A leucine on a loop of the DUF306 domain-containing protein from Pseudomonadota forms one edge of the site that a nanobody (VHH) is modelled to cover. All structures and binding changes described here come from computation, not from experiment.

Target sequence: MFNRTAKLTGMMILALMLTGCVSSGGIDPAVGNWNVVAVSALGTDEQTIVINNDMTGLLKAQGQDFTLRNVVSDSGALTFDVTFSIQGIDISAKFMGAIDGDAIKGELVTQFGNASVTGSRES

Starting nanobody: QVQLVESGGGLVQPGGSLRLSCAASRSKFSLYIMGWYRQAPGKERESVASHITPDRTIYADSVKGRFTISRDNAKNTVYLQMNSLKPEDTAVYYCTTLDPILLPESWGQGTQVTVSS

The predicted pose of the binder on its target:
Amino acid sequence: MFNRTAKLTGMMILALMLTGCVSSGGIDPAVGNWNVVAVSALGTDEQTIVINNDMTGLLKAQGQDFTLRNVVSDSGALTFDVTFSIQGIDISAKFMGAIDGDAIKGELVTQFGNASVTGSRES
Amino acid sequence: QVQLVESGGGLVQPGGSLRLSCAASRSKFSLYIMGWYRQAPGKERESVASHITPDRTIYADSVKGRFTISRDNAKNTVYLQMNSLKPEDTAVYYCTTLDPILLPESWGQGTQVTVSS
């Protein structure tokens, strides 16, 4: 009696612990790849915003990747910072926007002006 | 996209001077960051000078004090005044633009500068 009970209990506990670890928490709605269009006074650009589960990410523009900093997703609001280091020039930008399901909308704010950003989750 | 056409390159002796010009074919020229890059044979392109705002210019250490970038927004033209030229300044010089918000870059075709006896 004790040998069969101990084996079954041991296997069930291990399986439940692994199942429990797999089911911990949901994915933040900001996580994913976002295909966006940015519009400024100088024109329009297609970009990709990547947000990872650990709140790291990238802005992909002009064939280059720019690492995001201070990514915050809270109640549908998404903000992050990014620095563009191009031609020996650092341009600091802040994204301020919102996620609603598969839609993203916001503004990229720089000292040189702003771009409106709209788009959707990839796929 | 901005069309850029460089001119003013050529052969010059060490210690000499050249003035490069770059004409842009676009409205809103004053909103772009303008710059000059160069590429010597077998080397990577390197930034030479950038005109960021009327009060902010950046130069590569190797040209500082010898080269001056300037800009005439009425003529949609950026200039590179190159003084005290050295053999190591020999390169193709490219005019560039940068949209400082969306980051698209545009490049001219380049103009050859050769500094040789």

Numbering runs sequentially along each chain, without an antibody scheme. The nanobody's CDR1 surrounds that leucine, target L42, while CDR2 meets target I89 and F112 and CDR3 stretches across neighboring strands. Each round applies replacements to the parent sequence, the best design so far, and is compared with it.

## Round 1: K28E

K28E, in CDR1, ranks lower than the parent sequence. The lysine lies against target L42 and hydrogen-bonds to the backbone of target A41. Glutamate cannot donate such a bond, which may matter here, but the variant is not placed reliably enough to tell. It is dropped.

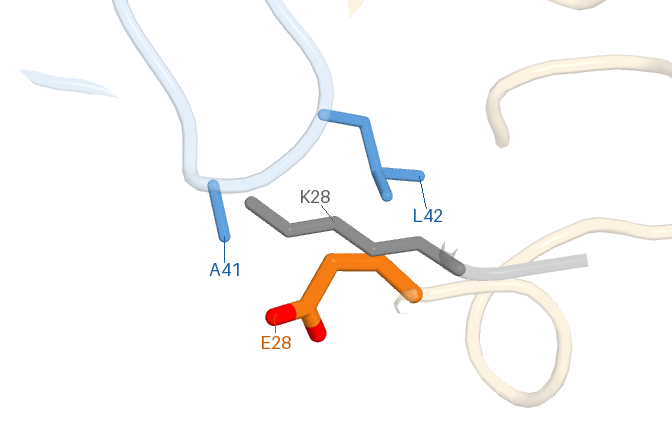
K28E near target A41 and L42, with the old side chain in gray, the new one in orange and target residues in blue. Dashes in these pictures mark polar contacts in a single prediction; a bond that most other predictions lack is treated as absent in the text.

## Round 2: E105L

E105L, in CDR3, leaves predicted affinity essentially unchanged. The glutamate accepts a hydrogen bond from target Q87, whereas leucine only grazes that residue. The bond therefore seems to contribute little, and the parent sequence keeps E105.

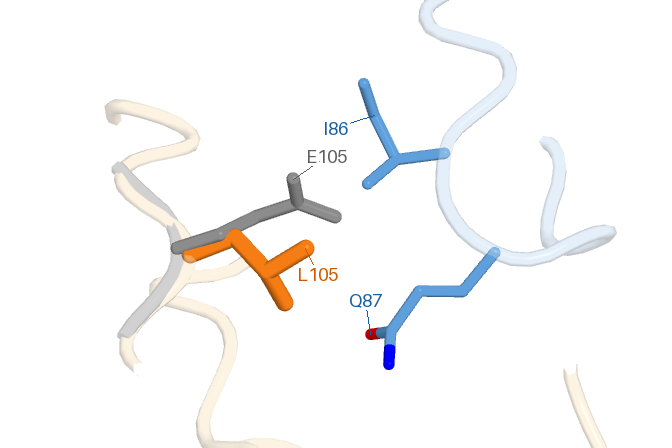
E105L beside target I86 and Q87.

## Round 3: K28E/P54A/I58K

K28E/P54A/I58K scores above the parent sequence. E28 keeps the contact with target L42 but loses the bond to A41. In CDR2, position 54 has no lasting target contact as proline or alanine, and K58 brushes target G88 where isoleucine brushed G88 and I89. Because K28E alone is unfavorable, the gain presumably depends on one or both CDR2 replacements, though the contacts do not show how. All three are carried forward.

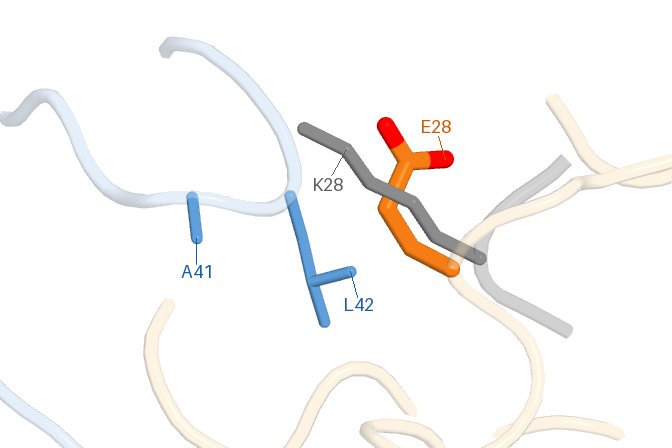
K28E, one of this round's replacements, with target A41 and L42.

## Round 4: L102I

L102I is expected to reduce affinity sharply. The CDR3 leucine rests on target A38, S40, G43, T44 and D45, a strand surface of mostly small residues. Isoleucine has the same volume but branches closer to the backbone, and the variant yields no dependable pose. The fit probably depends on shape as well as hydrophobicity, and L102 stays.

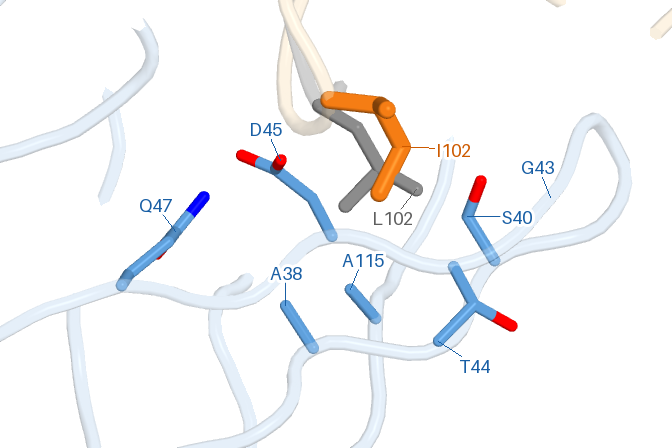
L102I against target A38, S40, G43, T44 and D45.

## Round 5: D99E

Predicted affinity falls steeply with D99E. The CDR3 aspartate sits against target L42, and the glutamate variant cannot be placed with confidence. Since the charge is preserved, the extra methylene is the likely problem, perhaps because the shorter side chain helps set the loop's shape. D99 is retained.

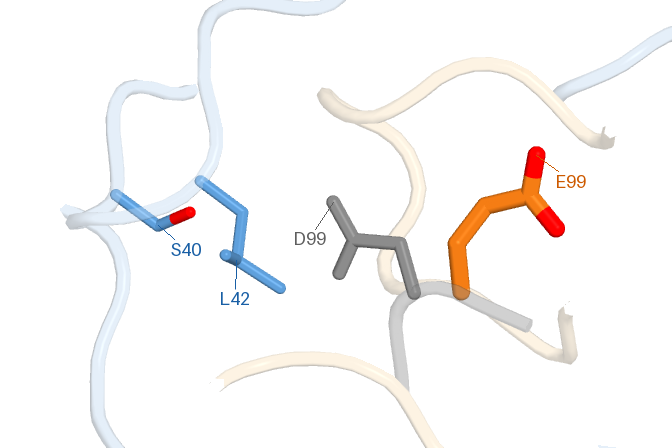
D99E near target S40 and L42, with the variant laid onto the earlier design's pose.

## Round 6: R26G/S50I/T97I

R26G/S50I/T97I ranks far below the parent sequence and is discarded. Beforehand, R26 in CDR1 and S50 in CDR2 only skim target L42 and I89, respectively, while the backbone of T97 in CDR3 hydrogen-bonds to target Q87. The variant's pose is uncertain, and these modest contacts do not identify the cause.

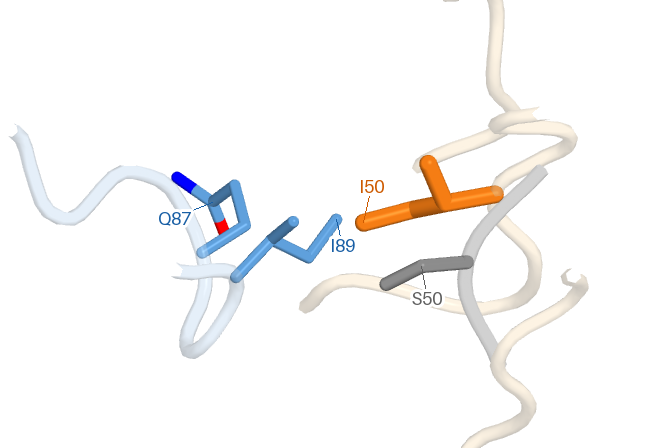
S50I beside target Q87 and I89.

## Round 7: L102F

L102F is computed to be strongly unfavorable. An aromatic ring replaces the leucine lying over target A38, S40 and G43 through D45, and no reliable complex emerges. Together with L102I, this suggests that the patch suits leucine's particular outline, accepting neither different branching nor more bulk. Leucine again stays.

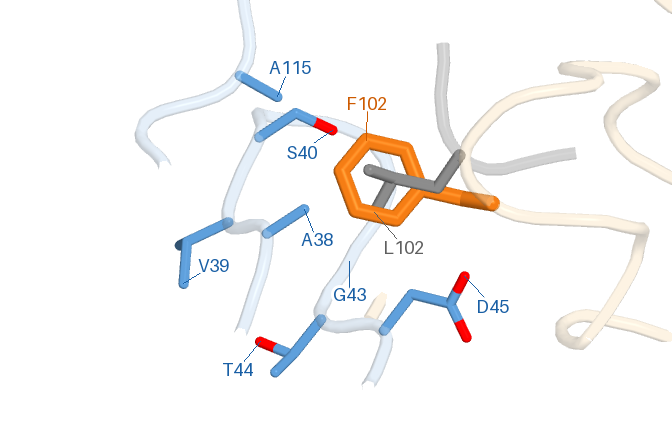
L102F over target A38, S40, G43, T44 and D45.

## Round 8: P104R

With P104R, predicted affinity rises substantially. The CDR3 proline contacts only target Q62. Arginine preserves that contact and adds a salt bridge with target D45 and a hydrogen bond to the backbone of T44. Its long, positively charged side chain appears well suited to reach the acidic strand that binder L102 already covers. R104 joins the parent sequence.

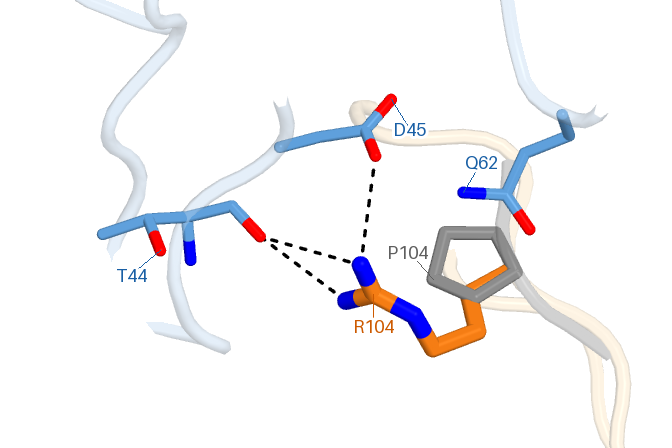
P104R with target T44, D45 and Q62.

## Round 9: S50V/L103T/R104E

S50V/L103T/R104E scores below the parent sequence and is not kept. V50 remains marginal, grazing target Q87 as well as I89. T103 meets the same target residues as the CDR3 leucine, F66, F84 and I86, but offers them less nonpolar surface. E104 still touches target Q62, yet loses the bonds to T44 and D45 and brings a like charge near D45. That reversal is a plausible cause, although it is not tested alone.

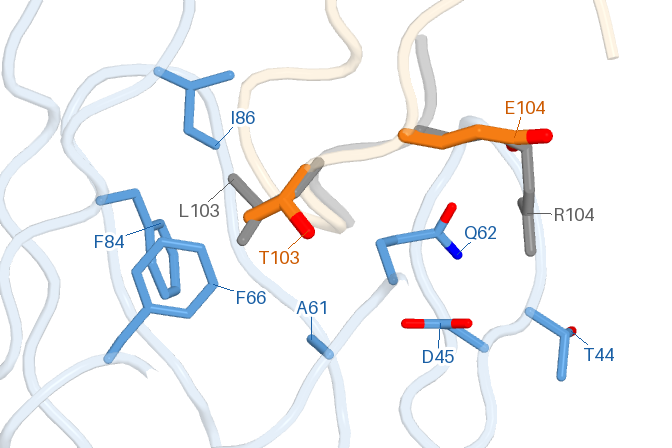
L103T and R104E among target T44, D45, Q62, F66, F84 and I86.

## Round 10: S30R

S30R ranks about level with the parent sequence. Neither serine nor arginine makes a persistent target contact from this CDR1 position, so the added charge apparently finds no partner. S30 remains.

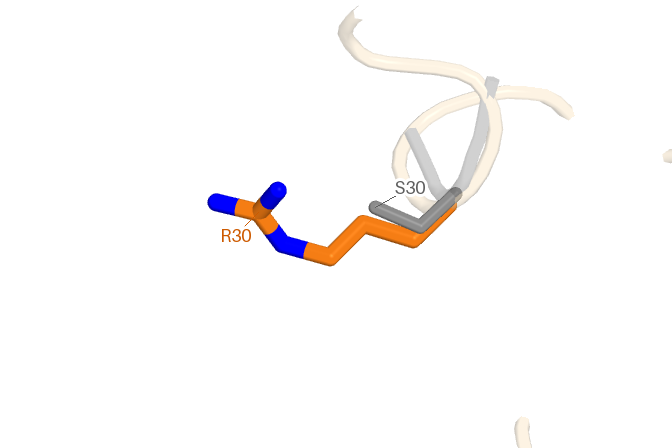
S30R, with no target residue close enough to be drawn.

## Round 11: I33E/I101L/R104E

I33E/I101L/R104E is expected to reduce affinity greatly, and the variant has no trustworthy pose. In the parent sequence, CDR1's I33 lies against target I89 and F112, and CDR3's I101 against S40, F112, G113 and A115. The replacements put a charge into a hydrophobic contact, alter the branching at 101 and remove the arginine that pairs with target D45. Any of these could contribute, and none is kept.

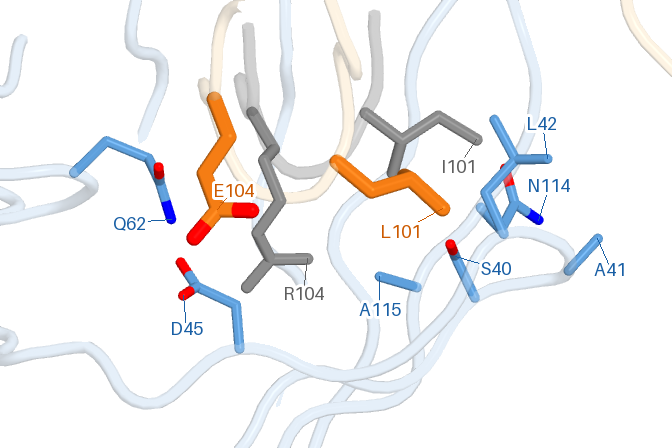
I101L and R104E near target S40, D45, Q62 and A115, with the variant laid onto the earlier design's pose.

## Round 12: I52S/D99E/L102F

I52S/D99E/L102F scores far below the parent sequence. In CDR2, the small, polar S52 gives up the isoleucine's contacts with target I89 and F112. E99 still meets target L42, and F102 covers the leucine's patch plus A115. Elsewhere, binder E28 and Y32 lose L42, and I101 loses A115. D99E and L102F are each very unfavorable alone, so the cost of I52S is unknown. The set is rejected.

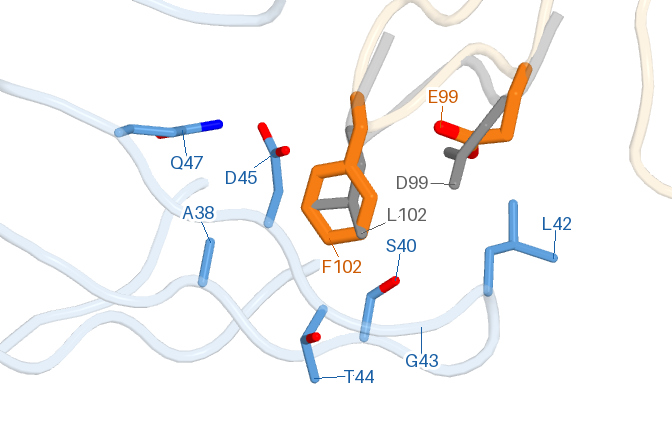
L102F and D99E with target A38, S40, L42, G43, T44 and D45.

## Round 13: I52V/T96I/D99E

Predicted affinity falls markedly with I52V/T96I/D99E, which is also set aside. V52 preserves the contacts with target I89 and F112, and E99 stays against L42. At the base of CDR3, I96 presses on target Q87, which threonine hardly reached, while binder T97 loses its backbone bond to Q87. Given round 5, D99E could account for the decline by itself.

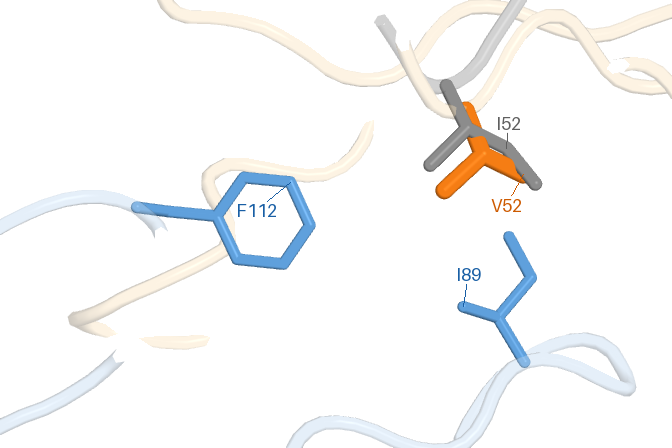
I52V beside target I89 and F112.

## Round 14: P100L/L103N/R104F

P100L/L103N/R104F is computed to be highly unfavorable and gives no credible pose. All three replacements alter CDR3 contacts. The rigid proline against target F112 is removed, a polar amide replaces the leucine facing F66, F84 and I86, and phenylalanine cannot reproduce arginine's bonds to T44 and D45. Their effects cannot be separated, and the parent sequence stands.

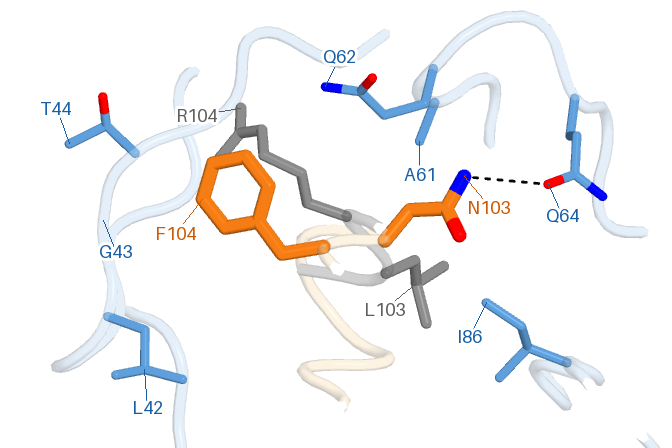
L103N and R104F near target T44, Q62, Q64 and I86.

## Round 15: L31F/Y32D/L103M

L31F/Y32D/L103M ranks much lower than the parent sequence. In CDR1, F31 maintains the leucine's contact with target L42, but D32 retains little of the tyrosine's. M103 reaches target F66 and F84 while losing I86. Thinner hydrophobic coverage in both regions may explain the loss. None of the three advances.

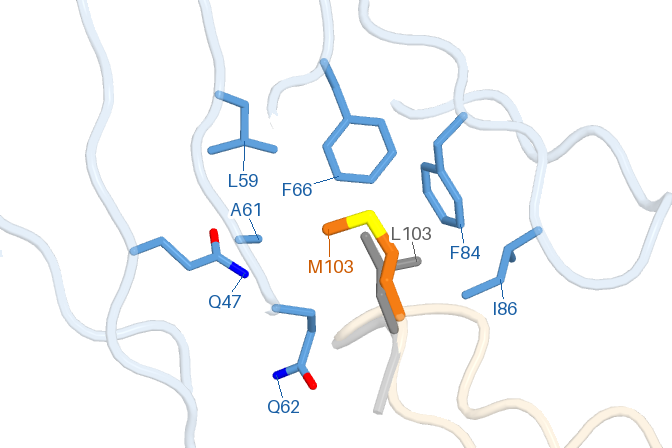
L103M with target F66, F84 and I86.

## Round 16: D99W/P100F/L103W

D99W/P100F/L103W is expected to reduce affinity severely. Large aromatics replace the CDR3 residues that meet target L42, F112 and the F66/F84/I86 cluster, respectively, and the model finds no convincing arrangement. Although those surfaces are hydrophobic, the rings may crowd them or distort the loop. The original residues remain.

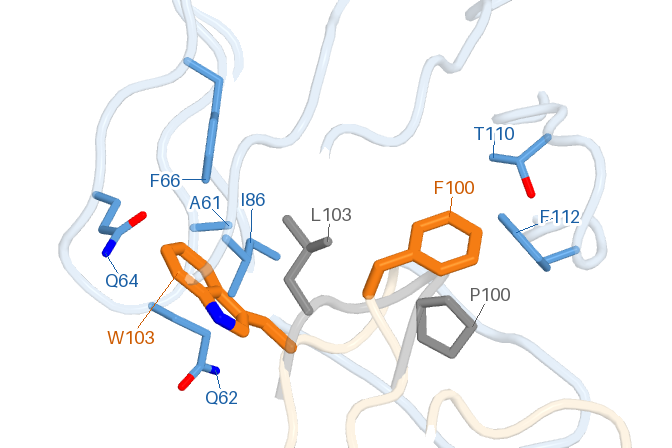
L103W and P100F near target F66, I86, T110 and F112.

## Round 17: E28D/I101L/R104L

E28D/I101L/R104L scores well below the parent sequence and is not adopted. D28 still contacts target L42. L101 keeps target S40, F112 and G113 but trades A115 for T110 and N114. L104 retains only Q62, without the bonds to T44 and D45. Losing those bonds probably contributes, in line with round 8, though the shift at 101 may also matter.

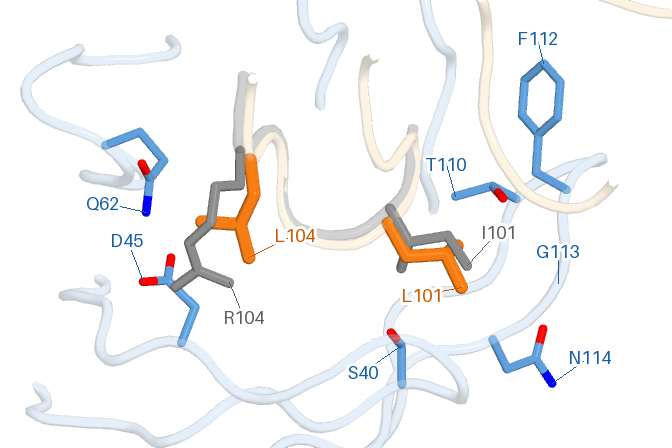
I101L and R104L with target S40, D45, Q62, T110, F112, G113 and N114.

## Round 18: T53N/T96L/T97D

T53N/T96L/T97D is expected to enhance affinity. In CDR2, N53 lightly touches target Q111 in addition to F112. L96 lies more closely against target Q87 than threonine did, and framework W107 now contacts Q87 too. Meanwhile, D97 lacks the threonine's backbone bond to Q87, and binder I101 loses target A115. Closer packing around Q87 may outweigh these losses, but no replacement is isolated. All three enter the parent sequence.

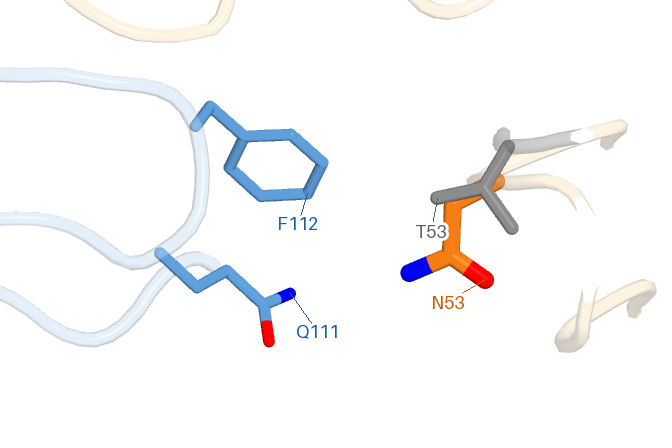
T53N beside target Q111 and F112.

## Round 19: Y32R/S50D/D99F

Y32R/S50D/D99F ranks far lower than the parent sequence. R32 and F99 still meet target L42, with F99 also reaching S40, and D50 places a charge against the nonpolar I89. Binder L31 shifts from L42 to F112, while L98 gains Q87 and P100 gains I91. Framework Y37 loses both its contact with target Q87 and its hydrogen bond to that residue's backbone. The interface seems to rearrange unfavorably, and the set is dropped.

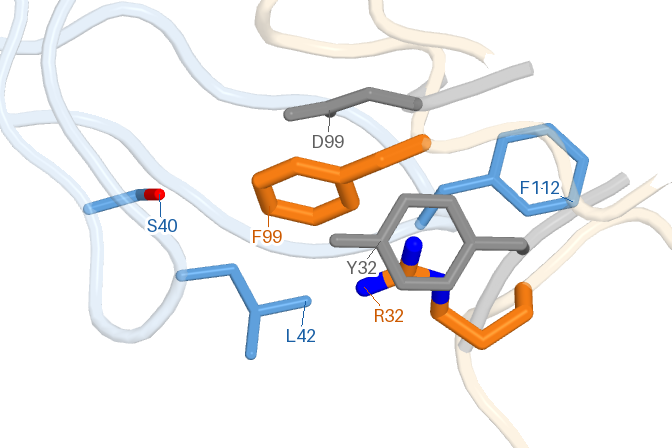
D99F and Y32R with target S40, L42 and F112.

## Final design and site preferences

The best design is that of round 18, carrying K28E/T53N/P54A/I58K/T96L/T97D/P104R. It ranks far above the starting nanobody, and its interface is predicted with confidence. In this model, K58 also hydrogen-bonds to the backbone of target G88.

Final nanobody: QVQLVESGGGLVQPGGSLRLSCAASRSEFSLYIMGWYRQAPGKERESVASHINADRTKYADSVKGRFTISRDNAKNTVYLQMNSLKPEDTAVYYCLDLDPILLRESWGQGTQVTVSS

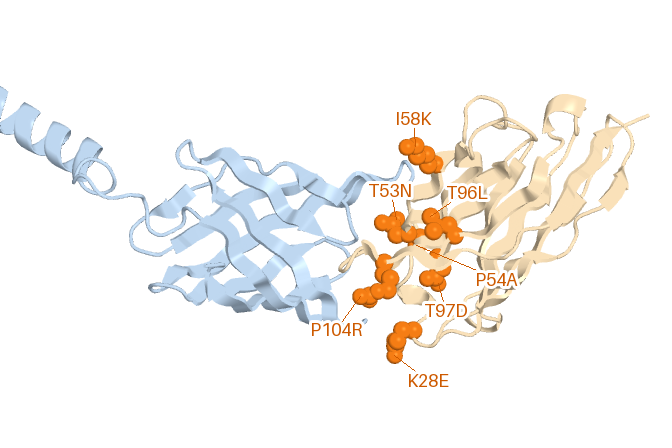
The whole final complex, with the target in pale blue, the binder in pale orange and side chains that differ from the start as orange spheres.

The predictions favor a closely fitted CDR3. The clearest evidence, from single replacements, supports arginine at 104 to engage target D45 and the T44 backbone, leucine at 102 over target A38, S40 and G43 through D45, and the short aspartate at 99 beside target L42.

Combined replacements give weaker support for the surrounding nonpolar contacts. These are binder L103 on target F66, F84 and I86; I33 and I52 on I89 and F112; P100 and I101 on F112; and L31 and Y32 on L42. Binder Y37, L96 and W107 enclose target Q87 in the best design, while positions 30 and 105 each tolerate the one replacement tried.

The predictions argue against changing the length at 99, changing the branching or bulk at 102, or giving up the positive charge at 104. More tentatively, they disfavor charged or polar side chains at the hydrophobic contacts and large aromatics in the middle of CDR3.